# A nanobody interface on an actinomycete excisionase

## The covered surface

The nanobody covered a largely helical patch of an excisionase from Actinomycetes, together with the target's N-terminal loop and part of a strand. Small alanine side chains lay along one helix of this patch, with a glutamate beside them and several basic residues nearby.

Target sequence: MAHALPPLATAAEVSAYLRTPLETLKYWRARRRGPAWVKVGAAVRYRREDVEQYLAANTQQPRSPQQSRRRNRAA

Starting nanobody (VHH) sequence: QVQLQESGGGLVQAGGSLRLSCAASGSISSIDVMGWYRQAPGKQREFVAISLSWYTRYAGSVKGRFTISRDNAKNTVYLQMNSLEPEDTAVYYCNVRSDDSSYWGQGTQVTVSA

Co-folded model of the target and the binder:
């Protein structure tokens, strides 16, 4: 891929990659949400595979209009 | 800490060009991300361009007209703005990110007259 994260990325790089504010990444870490991270000494780092796993886990599957009507349950 | 010095703003006629500069200095081992944002009066700050060593991205409204570049030896990021339109009028802010830290410049005014 032409635009892949490095194997071990900084929070700043992940912030740019996910188009997510750096403060949001900090908030997610504090709440134990978002991509998994590791500590290298005092530094926070993100493995590329963990960022991609986060994206995969949060992928929303759209439903077709026909499939939505057939599966629509009146609440 | 990182200090940012922005320059290059000014008044220009539509169709003209300006080149913005942002020099970073201070105690920092490396800068991961450098970018430009802008804020027009009464609007929220919006993304313009961002540069990483492996990735460059532009807002759709400036793509093809603006070019971000950096001189890593000087820790300086540039924004070459061509084919300026009145809608580009805003205060332009430099942003630098290193690890978990984000720094903003003071802003430089760009005014594009019709």
């Amino acid at each position: 891929m032409a635009h892949a994260l490095p194997p071990l990325a900084t929070a700043a790089e992940v912030s740019a990659y996910l188009r997510t504010p750096l403060e949001t990444l900090k908030y997610w870490r504090a709440r134990r949400r978002g991509p998994a991270w590791v500590k290298v000494g005092a530094a926070v780092r993100y493995r590329r595979e963990d960022v991609e796993q986060y994206l995969a886990a949060n992928t929303q599957q759209p439903r077709s209009p026909q499939q939505s009507r057939r599966r629509n349950r009146a609440a | 800490q990182v200090q940012l010095q922005e320059s290059g703003g000014g008044l220009v006629q539509a169709g003209g060009s300006l080149r913005l500069s942002c020099a970073a200095s201070g105690s920092i081992s490396s800068i991961d991300v450098m970018g430009w944002y802008r804020q027009a009066p009464g609007k929220q700050r919006e993304f313009v361009a961002i540069s990483l060593s492996w990735y460059t991205r532009y807002a759709g409204s400036v793509k093809g007209r603006f070019t971000i570049s950096r001189d890593n030896a000087k820790n300086t990021v540039y924004l070459q703005m061509n084919s300026l339109e009145p809608e580009d009028t805003a205060v332009y802010y430099c942003n630098v990110r290193s690890d978990d830290s984000s720094y903003w410049g003071q802003g430089t005014q760009v005014t594009v007259s019709a």

All structures and changes in binding described here were computed, and none was checked by measurement. Residues were numbered sequentially along each chain, without an antibody numbering scheme.

In the starting model, the binder's first complementarity-determining loop, CDR1, lay over target T10, A12 and A16. CDR2 reached from target A16 to R19 and the N-terminal loop, with binder W54 resting against target H3, A4, L5, P6 and Y17. CDR3 met target A12, S15, K26, R29 and R45. Each mutant carried one mutation in the binder and was compared with the working design, the best sequence up to that point.

## Target A12, A16 and R19

V33G removed the side chain of a CDR1 valine that rested on target A12 and A16. With V33G in place, the binder was predicted to fall far short of the working design. The mutant could not be placed reliably on the target. Glycine probably left the alanine methyl groups uncovered, and it may also have loosened the loop.

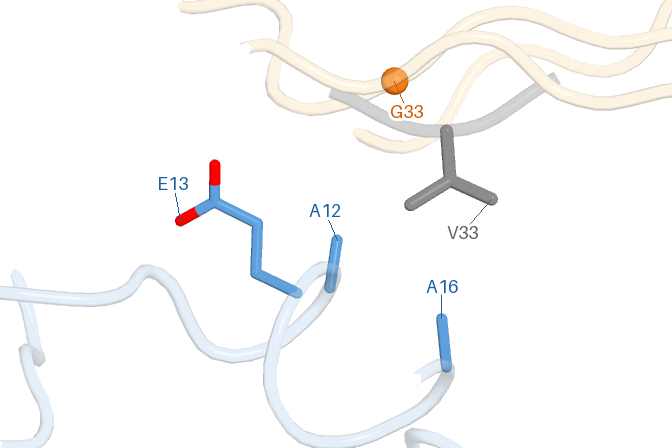
V33G with target A12, E13 and A16, with the old side chain in gray, the new residue in orange and the target residues in blue. Throughout, dashed lines are the polar contacts of just the one model drawn; the description keeps to bonds found in a majority of the models.

R57E reversed the charge of a CDR2 arginine that lay against target R19, positive charge close to positive charge. The computed verdict was that the mutation destabilized binding. No dependable bound structure emerged. Although glutamate could in principle pair with R19, the result suggested that the arginine supplied something that outweighed any repulsion.

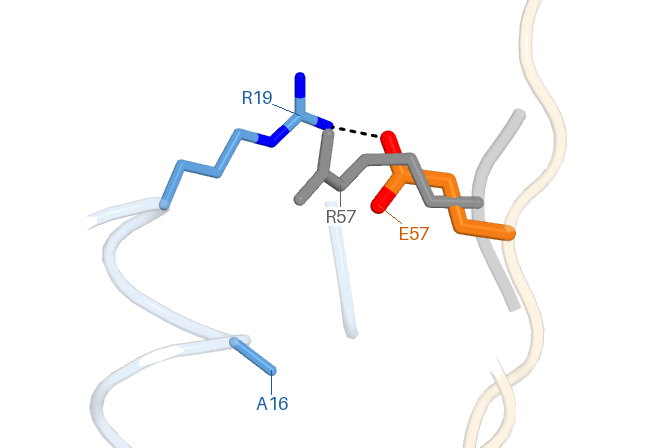
R57E with target A16 and R19.

R57K exchanged the same arginine beside target R19 for lysine, keeping the positive charge. The predicted consequence was greatly weakened binding, and the mutant's contacts remained uncertain. Charge alone therefore seemed not to explain this position. Arginine's flat guanidinium group can stack on another arginine and donate hydrogen bonds in ways that lysine's amine may not have reproduced.

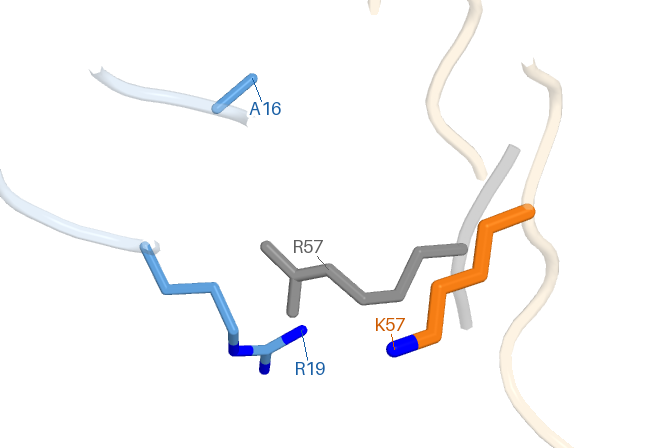
R57K with target A16 and R19.

## The strand at target R45

D99R replaced a CDR3 aspartate that formed a salt bridge with target R45 and a backbone-to-backbone hydrogen bond with target A12. With arginine there, the modelled binder appeared to underperform the working design. Its position on the target was unresolved, but turning an attractive charge pair into a repulsive one was a likely cause.

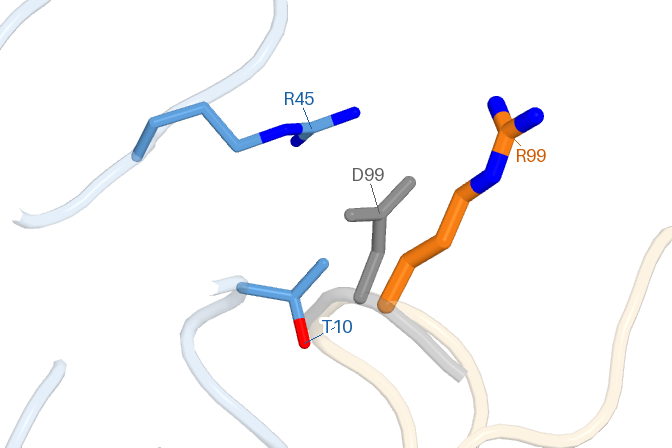
D99R with target T10 and R45.

## CDR2 over target E13 and A16

I50Y put a large aromatic residue in place of the CDR2 isoleucine that touched target A16. The change was computed to be strongly destabilizing for binding, and it yielded no trustworthy complex. A tyrosine ring may have been too bulky for a position so close to the target helix.

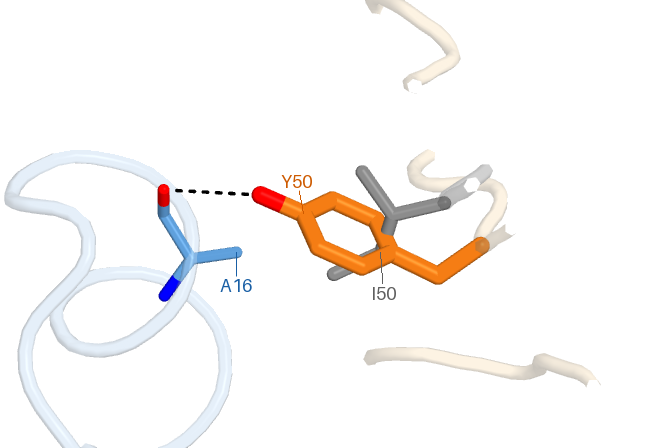
I50Y with target A16.

I50T replaced that isoleucine on target A16 with a smaller, polar residue that also branches at the β-carbon. The expected consequence was weakened binding. Binder T50 made no consistent contact with the target, probably because it was too short and polar to maintain the hydrophobic contact. Shrinking this side chain cost less than enlarging it had, but isoleucine was retained.

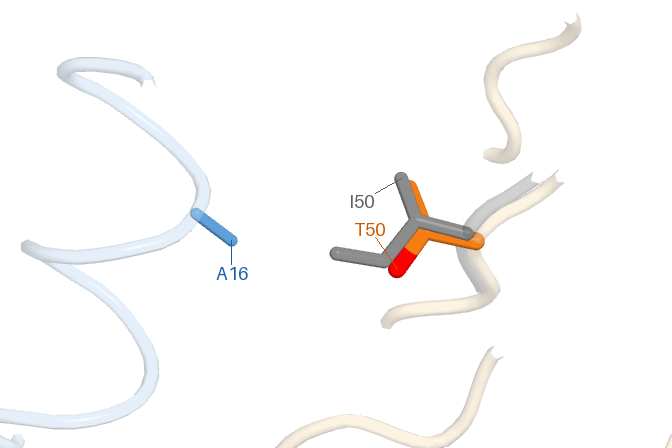
I50T with target A16.

L52H introduced histidine at a CDR2 leucine that lay against target E13 and A16. With L52H in place, the binder was predicted to perform far below the working design. No binding geometry could be assigned with confidence. A flat, polar ring was presumably a poor substitute for leucine against an alanine and the aliphatic stem of a glutamate.

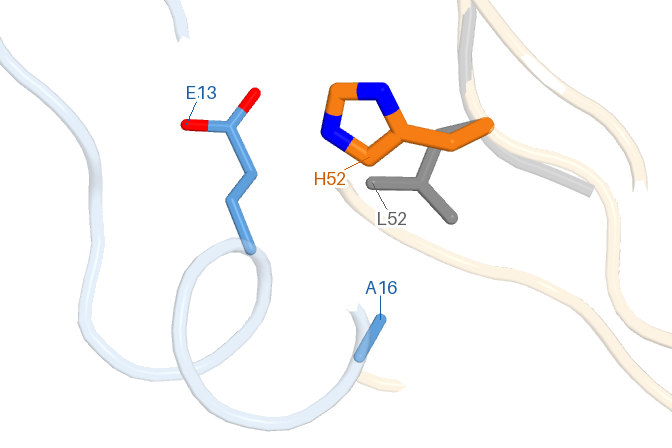
L52H, laid onto the earlier design's pose, with target E13 and A16.

## The basic patch at target K26 and R29

D100R reversed the charge of a CDR3 aspartate that formed a salt bridge with target R29, leaned on target K26 and hydrogen-bonded to that lysine through the backbone. The predicted verdict was a severe destabilization of binding. The new contacts could not be established, although an arginine would probably have been repelled by both basic residues.

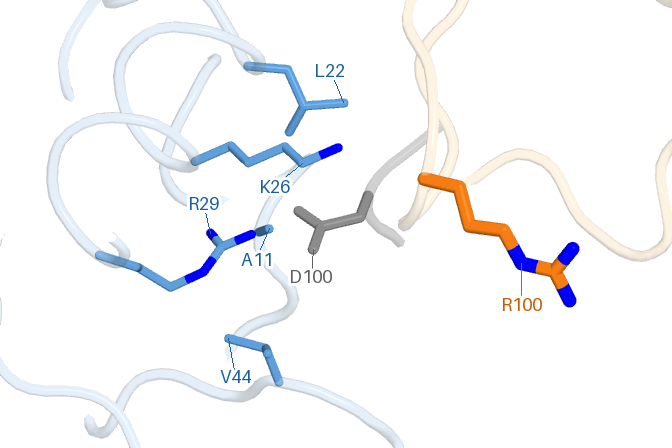
D100R with target A11, L22, K26, R29 and V44.

D100T replaced the same aspartate, the partner of target K26 and R29, with a small neutral residue. The computed consequence was much weaker binding, again without a reliable bound model. Because threonine brought no positive charge, losing the carboxylate that paired with R29 may have been enough to do the damage.

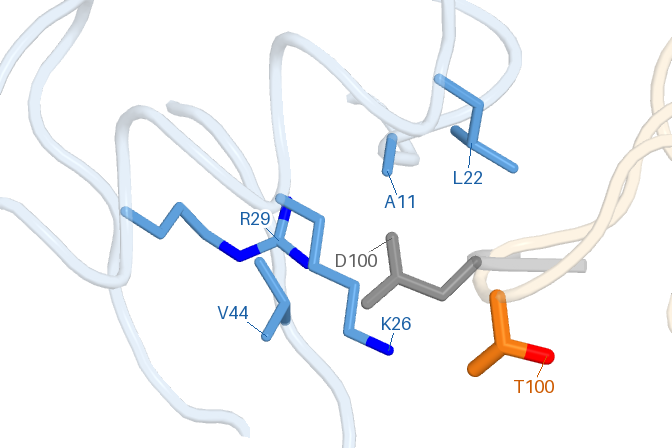
D100T with target A11, L22, K26, R29 and V44.

## The N-terminal loop and the adjoining helix

Y55I substituted isoleucine for the CDR2 tyrosine that rested against target H3. With Y55I in place, the binder appeared in the calculation to trail the working design. Binder I55 still lay against H3, so the contacts did not explain the loss. A β-branched side chain may have suited the local backbone less well.

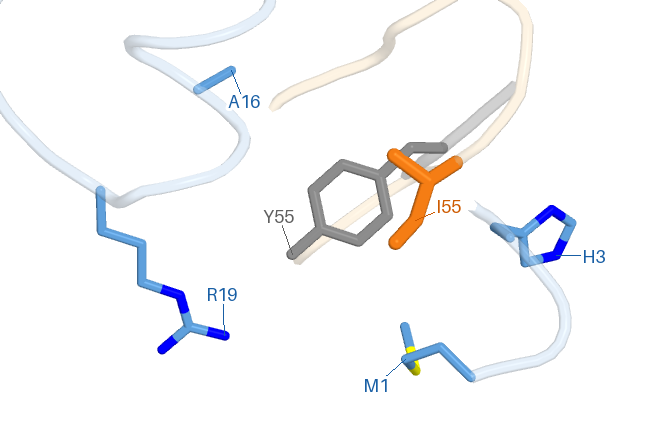
Y55I with target M1, H3, A16 and R19.

R97H shortened a CDR3 arginine that touched target A12 and hydrogen-bonded to target S15. The modelled verdict was that histidine was highly destabilizing for binding. The mutant had no well-defined placement. Histidine, shorter and mostly uncharged, probably could not cover the alanine while reaching the serine.

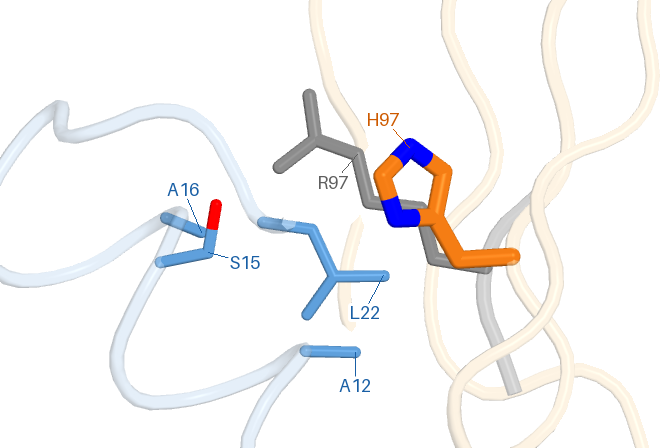
R97H with target A12, S15, A16 and L22.

V33L added a carbon to the CDR1 side chain on target A12 and A16 and moved its branch point outward. The predicted consequence was a large loss of binding, with no credible arrangement of the complex. Taken with the glycine mutant, this suggested a closely fitted space that tolerated neither an empty position nor a longer hydrophobic group.

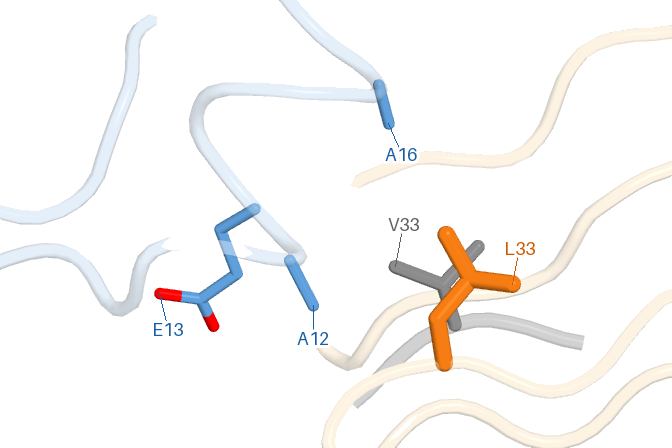
V33L with target A12, E13 and A16.

D32Y placed tyrosine at a CDR1 aspartate that hydrogen-bonded to target T10, touched T10 and A12, and sat near the like charge of target E13. Carrying D32Y, the binder was expected to underperform the working design. Its contacts were too uncertain to describe. Any relief of repulsion was apparently outweighed by the bulk of the ring or the loss of the acidic group.

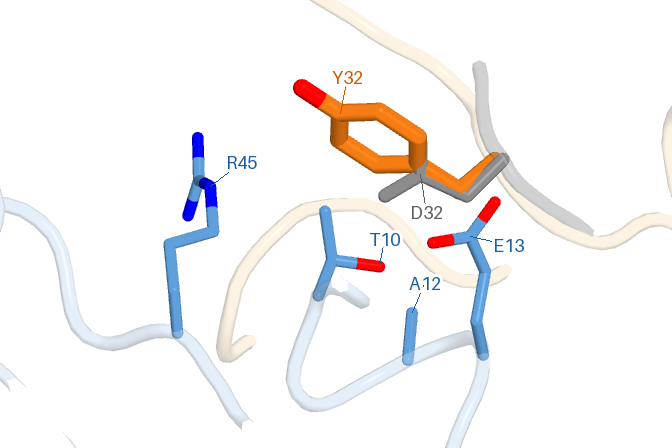
D32Y with target T10, A12, E13 and R45.

R57L replaced the CDR2 arginine against target R19 with an uncharged, hydrophobic residue. The computed verdict was strong destabilization of binding, and the mutant found no convincing position on the target. Acidic, basic and hydrophobic replacements had now all lost ground, which pointed to arginine's particular reach and guanidinium group. The working design was still the starting sequence.

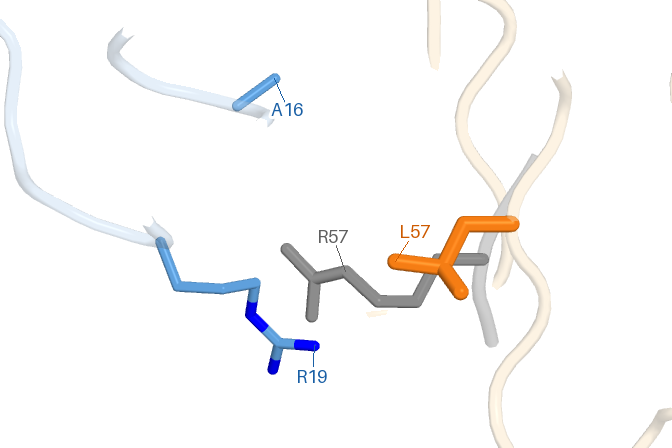
R57L with target A16 and R19.

Y55L exchanged the CDR2 tyrosine on target H3 for leucine. The predicted consequence was strengthened binding, and this mutant became the working design. Binder L55 only grazed target H3 and A16, so direct contact did not account for the gain. Since its isomer isoleucine had done worse than tyrosine, shape seemed to matter more than hydrophobicity; leucine, unbranched at the β-carbon, may have let the loop settle more favorably.

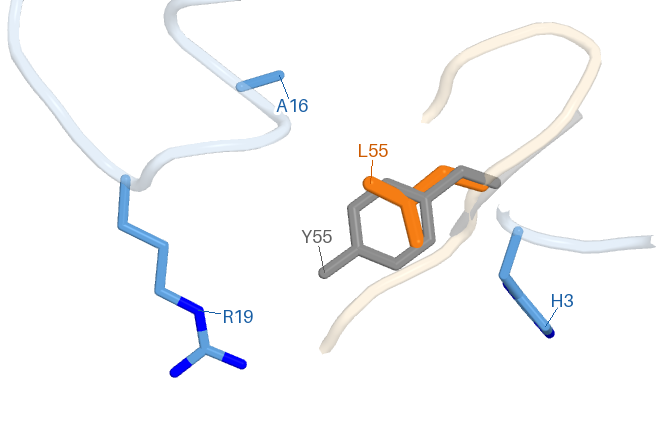
Y55L with target H3, A16 and R19.

D32E, made on the Y55L background, lengthened the CDR1 acid by one methylene group. In that background the aspartate hydrogen-bonded to target T10 and touched T10, A12 and the similarly charged E13. With D32E in place, the binder was predicted to outbind the working design, and the mutation was carried forward with Y55L. Binder E32 lay against target T10 and E13, without the hydrogen bond, the A12 contact or the close approach of like charges. The longer chain plausibly kept an acid at this position while moving its charge away from that of E13.

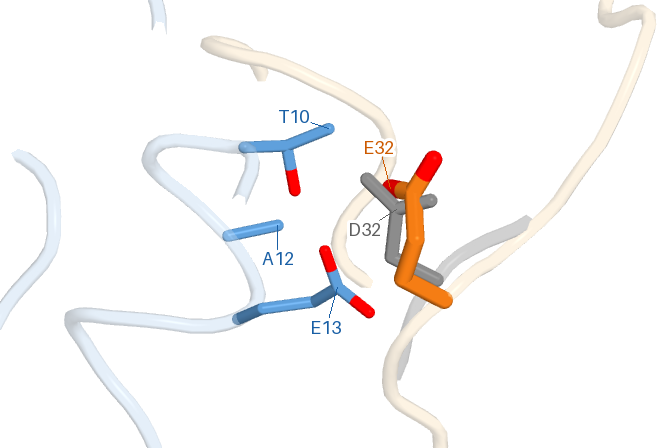
D32E with target T10, A12 and E13.

V33T, added to Y55L/D32E, swapped one methyl group of the valine on target A12 and A16 for a hydroxyl. This change was computed to be severely destabilizing for binding, and no reliable complex was obtained. Threonine nearly matches valine in shape, so the likely cost was burying a polar group against alanine side chains that could offer it no hydrogen bond.

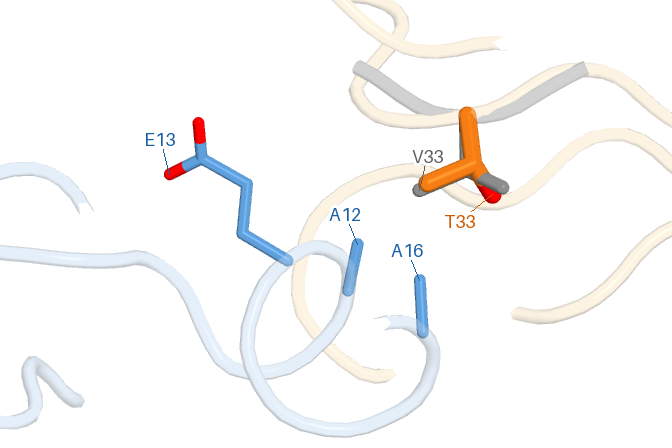
V33T, laid onto the earlier design's pose, with target A12, E13 and A16.

## CDR3 between target A12 and R29

S98A removed the hydroxyl from a CDR3 serine that made only glancing contact with target A12. The modelled consequence was greatly weakened binding. Binder A98 brushed A12 just as lightly, leaving the loss unexplained by target contacts. The hydroxyl may have helped hold the loop in the shape that presented binder R97, D99 and D100.

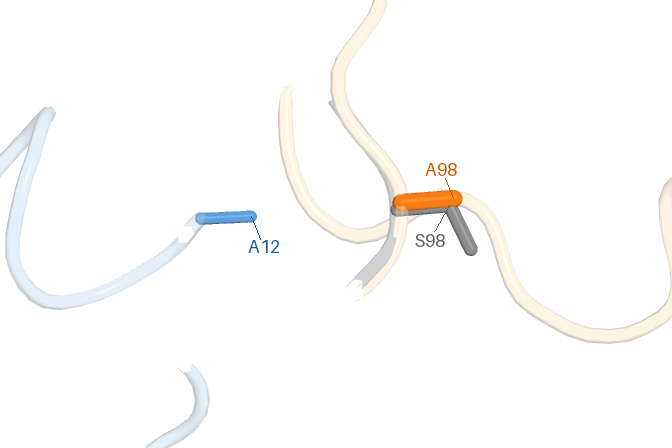
S98A with target A12.

D100E lengthened the CDR3 aspartate that engaged target K26 and R29, keeping its charge. With D100E in place, the binder was predicted to roughly match the working design, and the mutation was not adopted. Binder E100 kept the salt bridge to target R29 and touched target V44, but lost the interactions with K26. Elsewhere, binder E32 gained contact with target A12, and binder R97 with target L22. These shifts may have offset one another, and the contrast with arginine and threonine suggested that negative charge was the main requirement.

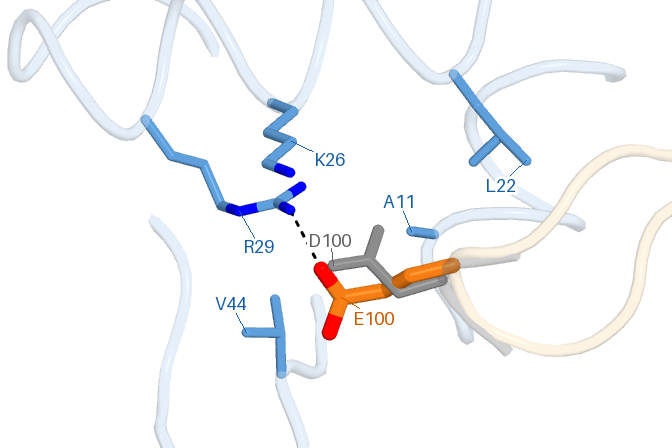
D100E with target A11, L22, K26, R29 and V44.

## The interface as a whole

The best design was D32E/Y55L, which was predicted to bind far better than the starting nanobody.

Final sequence: QVQLQESGGGLVQAGGSLRLSCAASGSISSIEVMGWYRQAPGKQREFVAISLSWLTRYAGSVKGRFTISRDNAKNTVYLQMNSLEPEDTAVYYCNVRSDDSSYWGQGTQVTVSA

Its interface was modelled with moderate confidence. Binder W54 now also touched and hydrogen-bonded to target E13, and binder R57 hydrogen-bonded to the backbone of target A16. Neither addition could be assigned to a particular mutation.

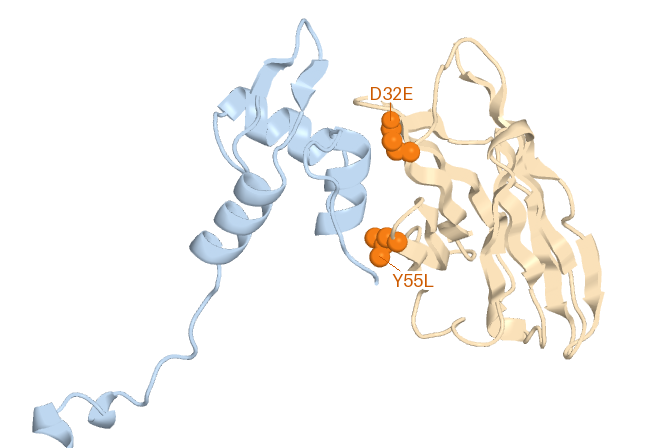
The whole final complex, with the target in pale blue, the binder in pale orange and the side chains changed by D32E/Y55L as orange spheres.

Over target A12 and A16, the predictions favored closely fitted aliphatic side chains: valine at binder position 33, isoleucine at 50 and leucine at 52. Toward the target's basic residues they favored acids, with aspartate at binder position 99 facing R45 and either aspartate or glutamate at 100 facing R29. Arginine was preferred at binder position 97, reaching target S15, and at 57, despite the nearby target R19. Glutamate was the best residue tried at binder position 32, while leucine at 55 and serine at 98 were favored despite little direct contact. Binder W54 spread across the target's N-terminal loop but was never mutated, so its importance rested on the modelled contacts alone.

The predictions argued against changing the size or raising the polarity of the side chains over the target's alanines, and against removing or reversing the charges of the CDR3 acids. They also disfavored tyrosine at binder position 32, isoleucine at 55, and even seemingly conservative exchanges such as V33T, R57K and S98A.